Mutating a minibinder against a catfish CARD domain

The site on this CARD domain-containing protein from Siluroidei posed a problem of mixed chemistry. Hydrophobic side chains lay among acids, bases and amides, so a binder had to cover a greasy patch without stranding the polar groups around it. All structures and binding effects here were predicted, and experiments might show otherwise.

Target sequence: MAQELLKARLGLIEGVSDGLLKDLTDCLRNTNPPVINAREANEILQAHAVTQDRTGKLVDMVRNKGDQASFIMIAILEKRDNLLARELGLLTDSLEEARLSRLDLKSTQVECETNKEVDFGL

Starting binder, 86 residues: MSLLEEIEALYAELQEYADKDKEKALRLAIELMDKIEELMEELEKAEEEAKGNPKKEKEIKKLMQNVESYGINAAFIFIKIKRAMQ

This is the structural model for those sequences.
Amino acid sequence: MAQELLKARLGLIEGVSDGLLKDLTDCLRNTNPPVINAREANEILQAHAVTQDRTGKLVDMVRNKGDQASFIMIAILEKRDNLLARELGLLTDSLEEARLSRLDLKSTQVECETNKEVDFGL
Amino acid sequence: MSLLEEIEALYAELQEYADKDKEKALRLAIELMDKIEELMEELEKAEEEAKGNPKKEKEIKKLMQNVESYGINAAFIFIKIKRAMQ
């Protein structure tokens, strides 16, 4: 997951709007446990830098926190800007793997596939 | 017990068993993700009903973000366990 963010770094820098950056940062601060703390969020939101530089800093900050933090950011991005996530190939690799693994277990447990229309990107 | 309290209890149990009983942990993760989907549907309805009340809209949005994080973390744990069992 962290390597997927690294591969998409340039695309994220170019594609994330100022509004999306603020939304992502707010979401990452409000996860449980938080991916970033209040100080880290303020560093992103209050930096005297263009949106592209602030986006790059957020991407690097999340990548450095590991694969779980990176997975969380990708999942939130898919929810907030599905088109951008699809253009960068982020959604398909990580979330599809989760959906396929869950479906495999449901099949073993003989559960009905009633949620096939639900996007795992909750 | 509220659905949120059930989700919190399932998540705590999932974390407890993730390293102890991988098969039970996978079942817990599936149940947790199903419960989270149910709660998200209720919160989406509550968000729609709160239109025009900025204080309630903000409160519901924060709760939805928190609930979404449980689902994301459960999915990550699920994948990690599935891969470790291979």
């Amino acid at each position: 997951m962290a390597q997927e963010l690294l591969k998409a770094r340039l695309g994220l820098i170019e594609g994330v709007s100022d509004g999306l950056l603020k939304d992502l940062t707010d979401c990452l601060r409000n996860t449980n446990p938080p991916v970033i703390n209040a100080r880290e969020a303020n560093e992103i939101l209050q930096a005297h830098a263009v949106t592209q530089d602030r986006t790059g800093k957020l991407v690097d900050m999340v990548r450095n926190k590991g694969d779980q933090a990176s997975f969380i950011m990708i999942a939130i991005l898919e929810k907030r800007d599905n088109l951008l996530a699809r253009e960068l190939g982020l959604l398909t690799d990580s979330l599809e793997e989760a959906r396929l693994s869950r479906l495999d277990l449901k099949s073993t447990q003989v559960e009905c596939e009633t949620n096939k229309e639900v996007d795992f990107g909750l | 017990m509220s659905l949120l309290e059930e989700i919190e209890a399932l998540y705590a149990e999932l974390q407890e068993y993730a390293d102890k009983d991988k098969e039970k942990a996978l079942r817990l993760a599936i149940e947790l993700m199903d419960k989270i989907e149910e709660l998200m549907e209720e919160l989406e309805k509550a968000e729609e009903e709160a239109k025009g009340n900025p204080k309630k809209e903000k409160e519901i949005k924060k709760l939805m973000q928190n609930v979404e994080s449980y689902g994301i973390n459960a999915a990550f744990i699920f994948i990690k366990i599935k891969r470790a069992m291979q």

The starting binder laid its third helix across target F71, I72 and A75, while its second helix met the region around target R102. Each step mutated the best design so far, called the reference, and was judged against it. Mutations always refer to the binder.

With E37→A, N73→P and F78→Y, recognition of the target was predicted to deteriorate. In helix 2, E37 had formed a salt bridge with target R102. In helix 3, N73 had hydrogen-bonded to target Q68 and the N32 backbone, and F78 had rested on target S101 and R102. The variant could not be placed reliably. Proline within a helix was an obvious suspect, though the lost charge could also have mattered.

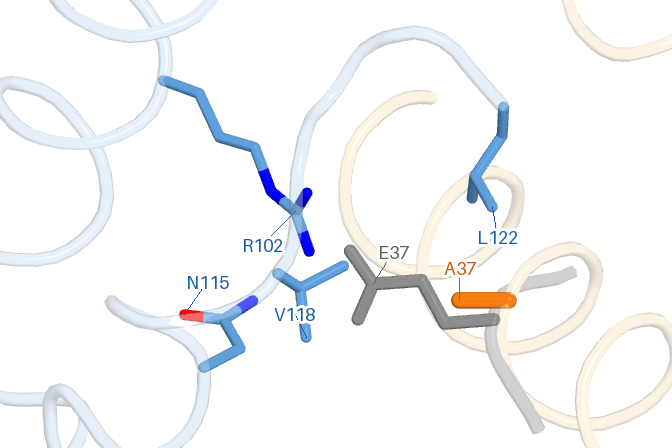
E37→A near target R102 and L122, with the variant laid onto the earlier pose; the old side chain is gray, the new one orange and target residues blue. These views use one predicted model apiece and draw its polar contacts as dashes; the text follows the consensus of the predictions, so the two can differ.

For F76→L with F78→V, the computed result was a loss of binding relative to the starting design. F76 had lain against target D67, Q68 and F71. Both replacements exchanged a ring for a smaller aliphatic group, perhaps leaving too little surface in contact, but no dependable pose emerged to confirm this.

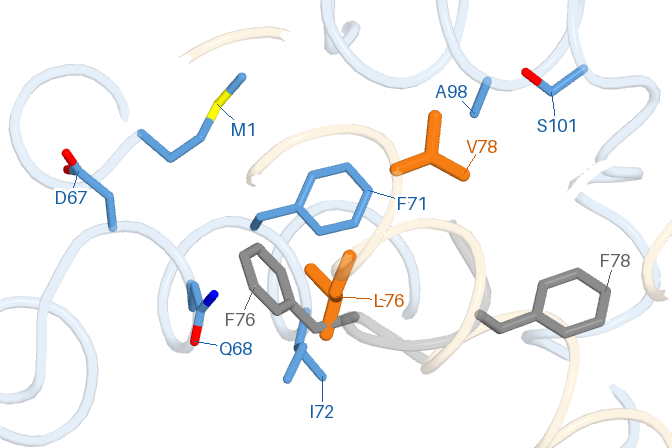
F76→L and F78→V with target D67, Q68, F71 and S101.

Next came E57→A, Q65→Y and F76→W, all in helix 3, and predicted binding improved. Q65 had only grazed the target, whereas Y65 lay across target D26, C27 and N30 and hydrogen-bonded to D23. Tyrosine seemed well suited to this spot, offering a flat face and a polar tip. W76 kept the old partners with a larger ring, and position 57 had no steady contact either way. The credit could not be divided, and all three mutations entered the reference.

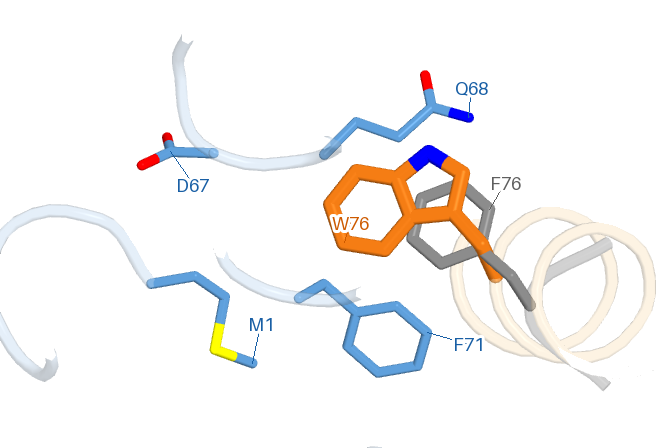
F76→W with target D67, Q68 and F71.

With I72→H and W76→R, recognition was expected to deteriorate sharply, and the variant had no reliable placement. Binder I72 had sat on target F71, I72, A75 and I76, with W76 alongside on F71. Putting polar and charged groups on this hydrophobic patch probably cost desolvation with little in return.

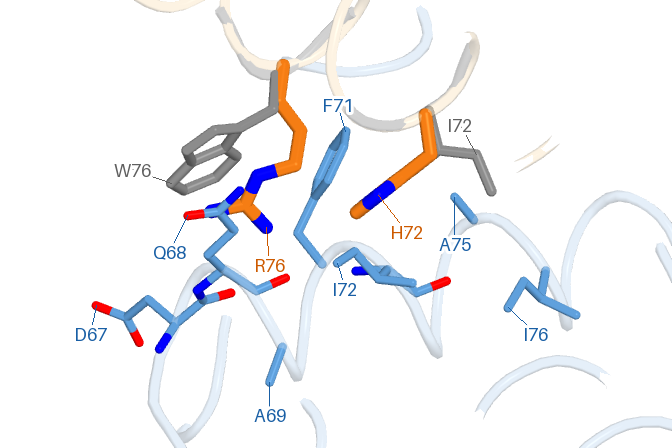
I72→H and W76→R, laid onto the earlier pose, with target Q68, F71, I72, A75 and I76.

The M33→I, E68→N variant showed a large loss in modelled binding. M33, in helix 2, had leaned on target R102, and E68, in helix 3, had paired with target K79 and R80. A short, neutral asparagine could not supply that charge, although without a trustworthy pose the blame remained uncertain.

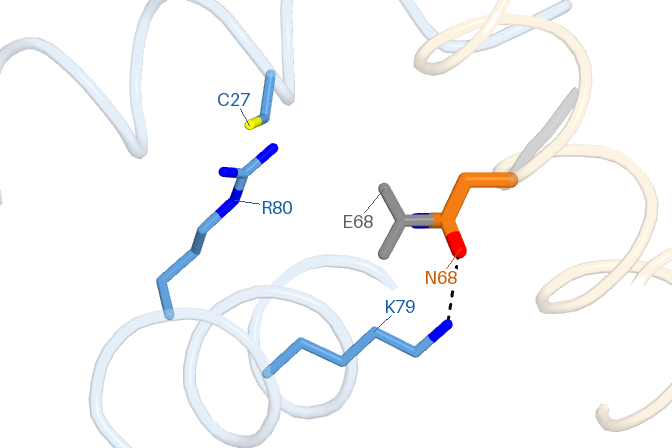
E68→N with target C27, K79 and R80.

For Q15→Y and F78→A, predicted binding improved, and both were carried forward. Y15, in helix 1, just brushed target Q68, where glutamine had made no steady contact. A78 gave up the ring's packing on target A98, S101 and L105, while binder Y11 gained a hydrogen bond to the target N32 backbone. Removing bulk may have let the binder settle differently. In any case, the ring at 78 was dispensable in this combination.

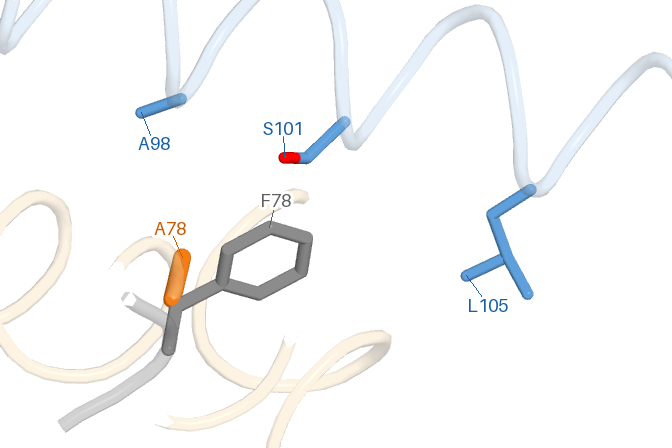
F78→A with target A98, S101 and L105.

On making Y15→K, I30→A and K82→R, recognition was predicted to worsen. K15 lost the light touch on target Q68, and A30, in helix 2, kept target L105 but let go of R102. R82, late in helix 3, retained the lysine's salt bridge to target D104 and added a hydrogen bond to S101. The binder shifted, however, and its Y11 and Y70 lost their contacts with target N32, which may have outweighed that addition.

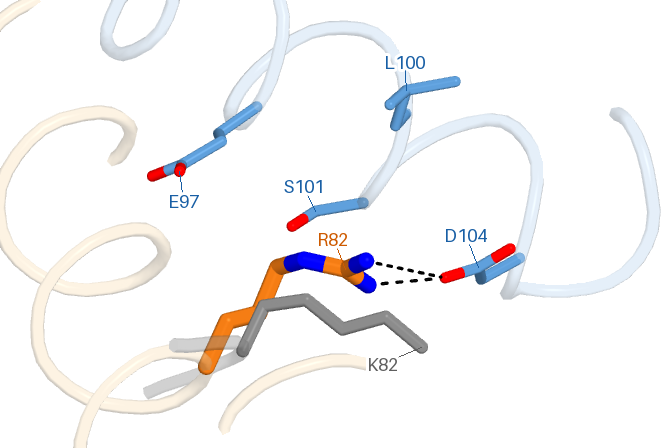
K82→R with target S101 and D104, the old binder laid onto the new pose.

Binding of the Y65→N, A75→L variant was computed to fall far below the reference. N65 lost the hydrogen bond to target D23 and only skimmed C27 and N30. L75, in helix 3, packed on target F71 and A98, which alanine had scarcely reached, while binder I79 lost contact with target S94. Losing the tyrosine seemed the likelier cause, though leucine was not tested alone.

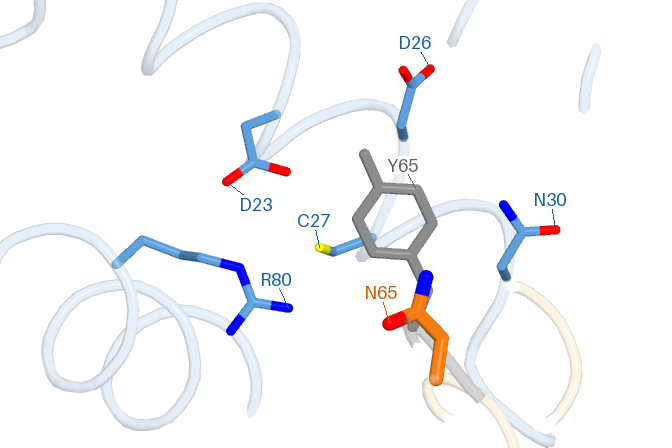
Y65→N with target D23, D26, C27 and N30.

Then came E68→Q and A75→R, and predicted binding deteriorated greatly. Glutamine kept the shape of E68 without its charge, and the salt bridge to target R80 faded to a slight touch. R75 reached target T92 with a hydrogen bond, but the pose moved, packing was lost at binder I30, I79 and K82, and binder K61 approached target R80. Replacing an attraction with a likely repulsion could explain much of the loss.

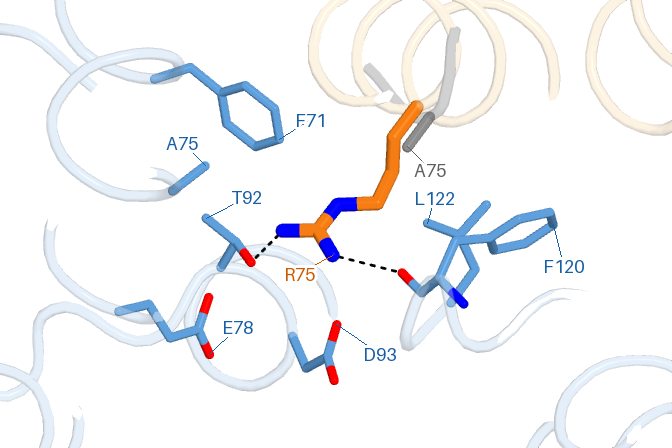
A75→R with target F71, T92 and D93, the old binder laid onto the new pose.

With E68→A and R83→Q, recognition was again expected to be far poorer. A68 no longer held target R80, and Q83, near the end of helix 3, barely met target E97, the arginine's former salt-bridge partner. The binder shifted, its Y65 came off target D26, and its K61 again neared the like charge of target R80. Either lost ion pair could have contributed.

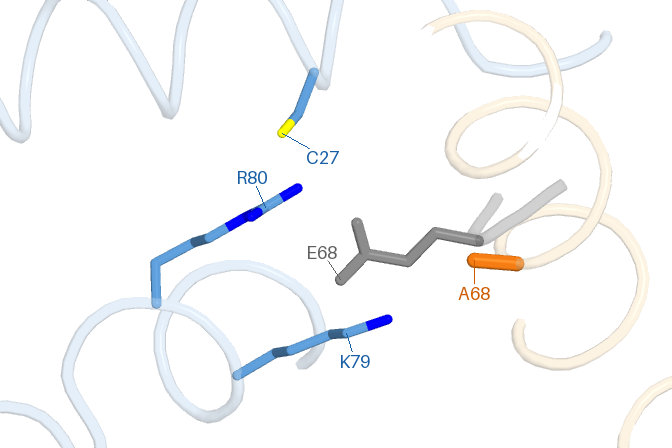
E68→A with target C27, K79 and R80.

For M33→R with N66→E, the modelled result was a gain in binding, and this became the reference. Position 33 had no steady contact before or after. N66, in helix 3, had hydrogen-bonded to the target N30 backbone; in the shifted pose, E66 packed on target N32 and hydrogen-bonded to it. A longer side chain able to accept a bond from that amide was a plausible, though not isolated, source of the gain.

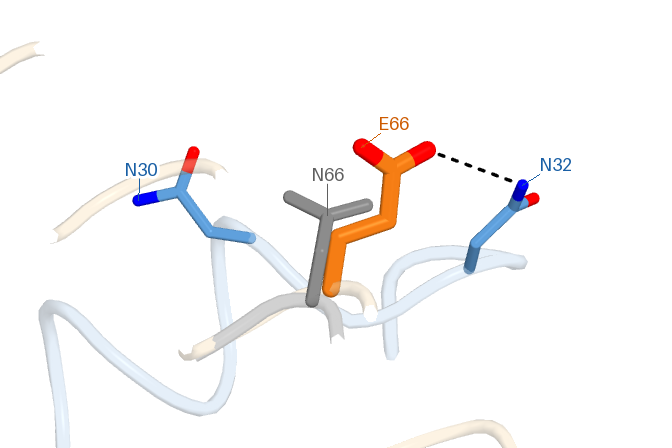
N66→E with target N30 and N32.

The next step combined I30→M, K62→Q and Y65→E, and predicted binding dropped steeply, with no credible pose. I30 had touched target L105, and K62, in helix 3, target N30. Glutamate at 65 removed the ring and would have brought negative charge toward target D23 and D26, a probable mismatch.

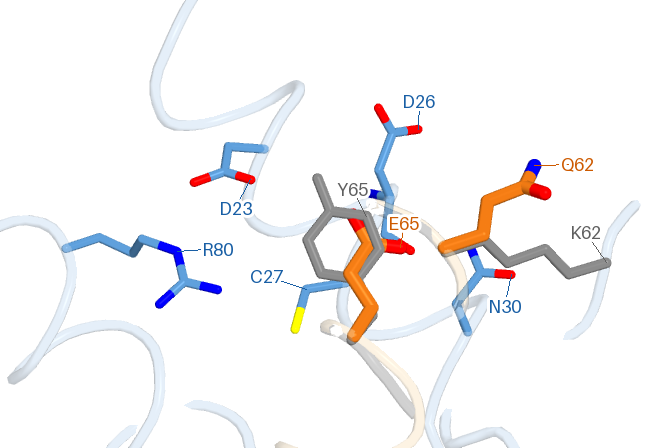
Y65→E and K62→Q, laid onto the earlier pose, with target D23, D26, C27 and N30.

With L26→F, R33→L and Y70→F, recognition was predicted to suffer badly. In helix 2, residue 26 moved from target L105 to S101, and L33 found target R102, as did binder D34. In helix 3, F70 still lay on target N32 but had no hydroxyl to bond with it. The shifted binder also lost hydrogen bonds from Y11 and E66 to target N32 and from Y65 to target D23. The new contacts apparently did not repay this polar network.

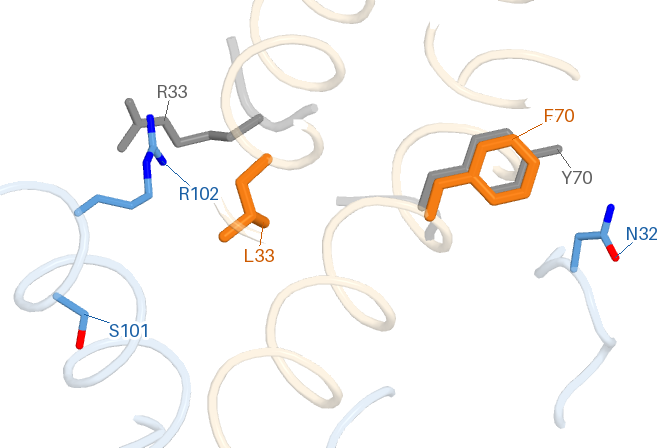
R33→L and Y70→F with target N32, S101 and R102.

The I36→V, K82→R variant was computed to bind better than the reference, and replaced it. Position 36, in helix 2, made no steady contact with either side chain. R82 gave up the salt bridge to target D104 and only brushed S101 and L105 as the pose changed. These contacts did not explain the gain, and the same K82→R had earlier been part of a loss.

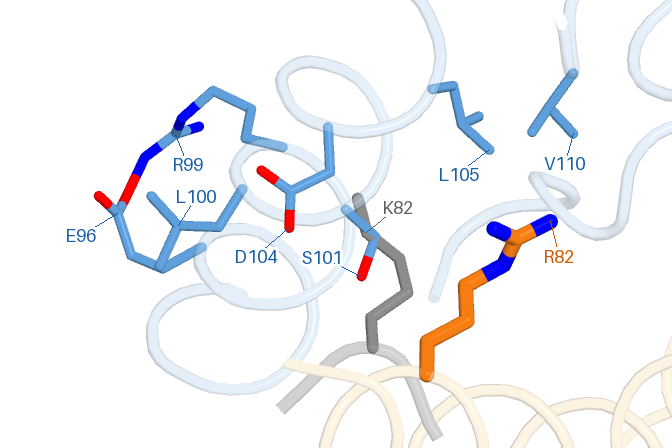
K82→R with target S101, D104 and L105.

For E68→M and R83→N, predicted binding deteriorated severely and the pose shifted. Methionine packed on target K79 but could not reproduce the salt bridges to K79 and R80. Position 83 had no steady contact before or after, which pointed, without proving it, to the charge at 68.

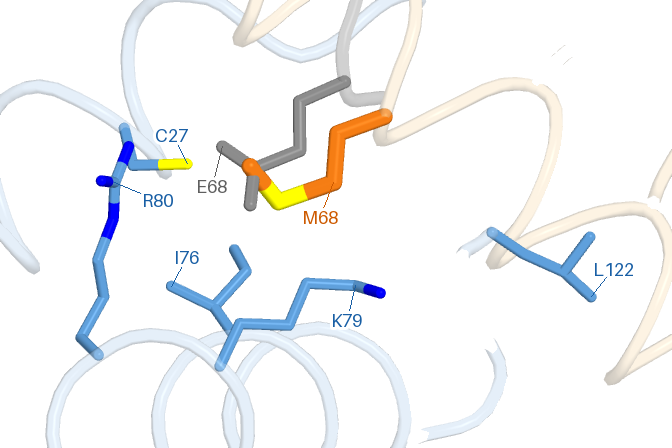
E68→M with target K79 and R80.

With N73→H, A78→T and Q86→Y, recognition was expected to decline markedly. H73 lost the hydrogen bond to target Q68 and only grazed it, along with target N32, P33 and I72. Neither position 78 nor the terminal residue 86 held the target, before or after. As the binder moved, its R83 paired with target E96, but its Y11, K62 and Y65 lost contacts with target N32, N30 and D23, respectively. Histidine may have fitted poorly where the smaller amide had sat.

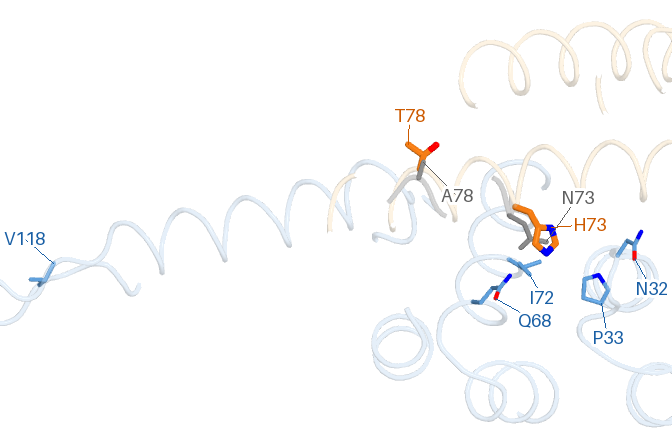
N73→H and A78→T with target N32, P33, Q68 and I72.

For Y11→M, K58→D and A75→K, the modelled outcome was a gain in binding, and all three were kept. M11 surrendered the hydrogen bond to the target N32 backbone, and position 58, in helix 3, remained without steady contact. A75 had packed only on target F71. K75 laid its chain on target F71 and F120, hydrogen-bonded to T92 and formed a salt bridge with D93, so it seemed to suit both the greasy patch and its polar rim. In the shifted pose, binder R83 paired with target E96, although it also lay against the like-charged R99.

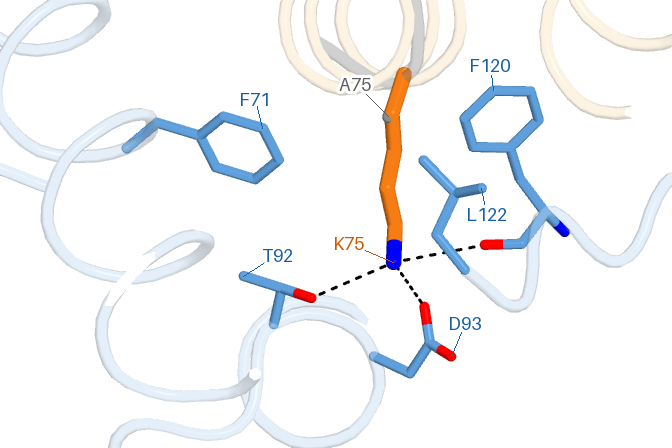
A75→K with target F71, T92, D93 and F120, the old binder laid onto the new pose.

This was the best design of the run, predicted to bind far better than the start and with a confidently modelled interface. It carried Y11→M, Q15→Y, M33→R, I36→V, E57→A, K58→D, Q65→Y, N66→E, A75→K, F76→W, F78→A and K82→R. By then helix 2 met the target's tail, with binder I30 on target V118 and binder R33 against target D119 and F120.

Final binder: MSLLEEIEALMAELYEYADKDKEKALRLAIELRDKVEELMEELEKAEEEAKGNPKKADEIKKLMYEVESYGINAKWIAIKIRRAMQ

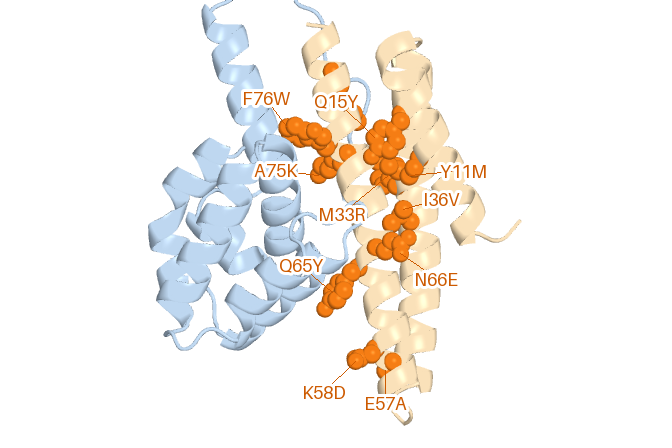
The final complex, with the target pale blue, the binder pale orange and side chains that differ from the start as orange spheres.

No mutation was tested alone, so the lessons remained inferences. The predictions favored an interface carried by helix 3, with hydrophobic I72 and I79 and an aromatic residue at 76 gathered around target F71. They favored tyrosine at 65, reaching target D23, and above all glutamate at 68, facing target K79 and R80; every variant lacking that glutamate fared far worse. Around target N32 and Q68, they favored the polar set of binder E66, S69, Y70 and N73. At 75, lysine reaching target T92 and D93 accompanied a gain, while leucine and arginine appeared only alongside other suspect mutations.

The changes to avoid, on these predictions, were neutralizing 68, replacing the ring at 65, putting polar groups at 72 and 76, and disturbing the hydrogen bonding at 70 and 73. Extra contacts from helix 2 toward target R102 did not appear worth losing the bonds to target D23 and N32.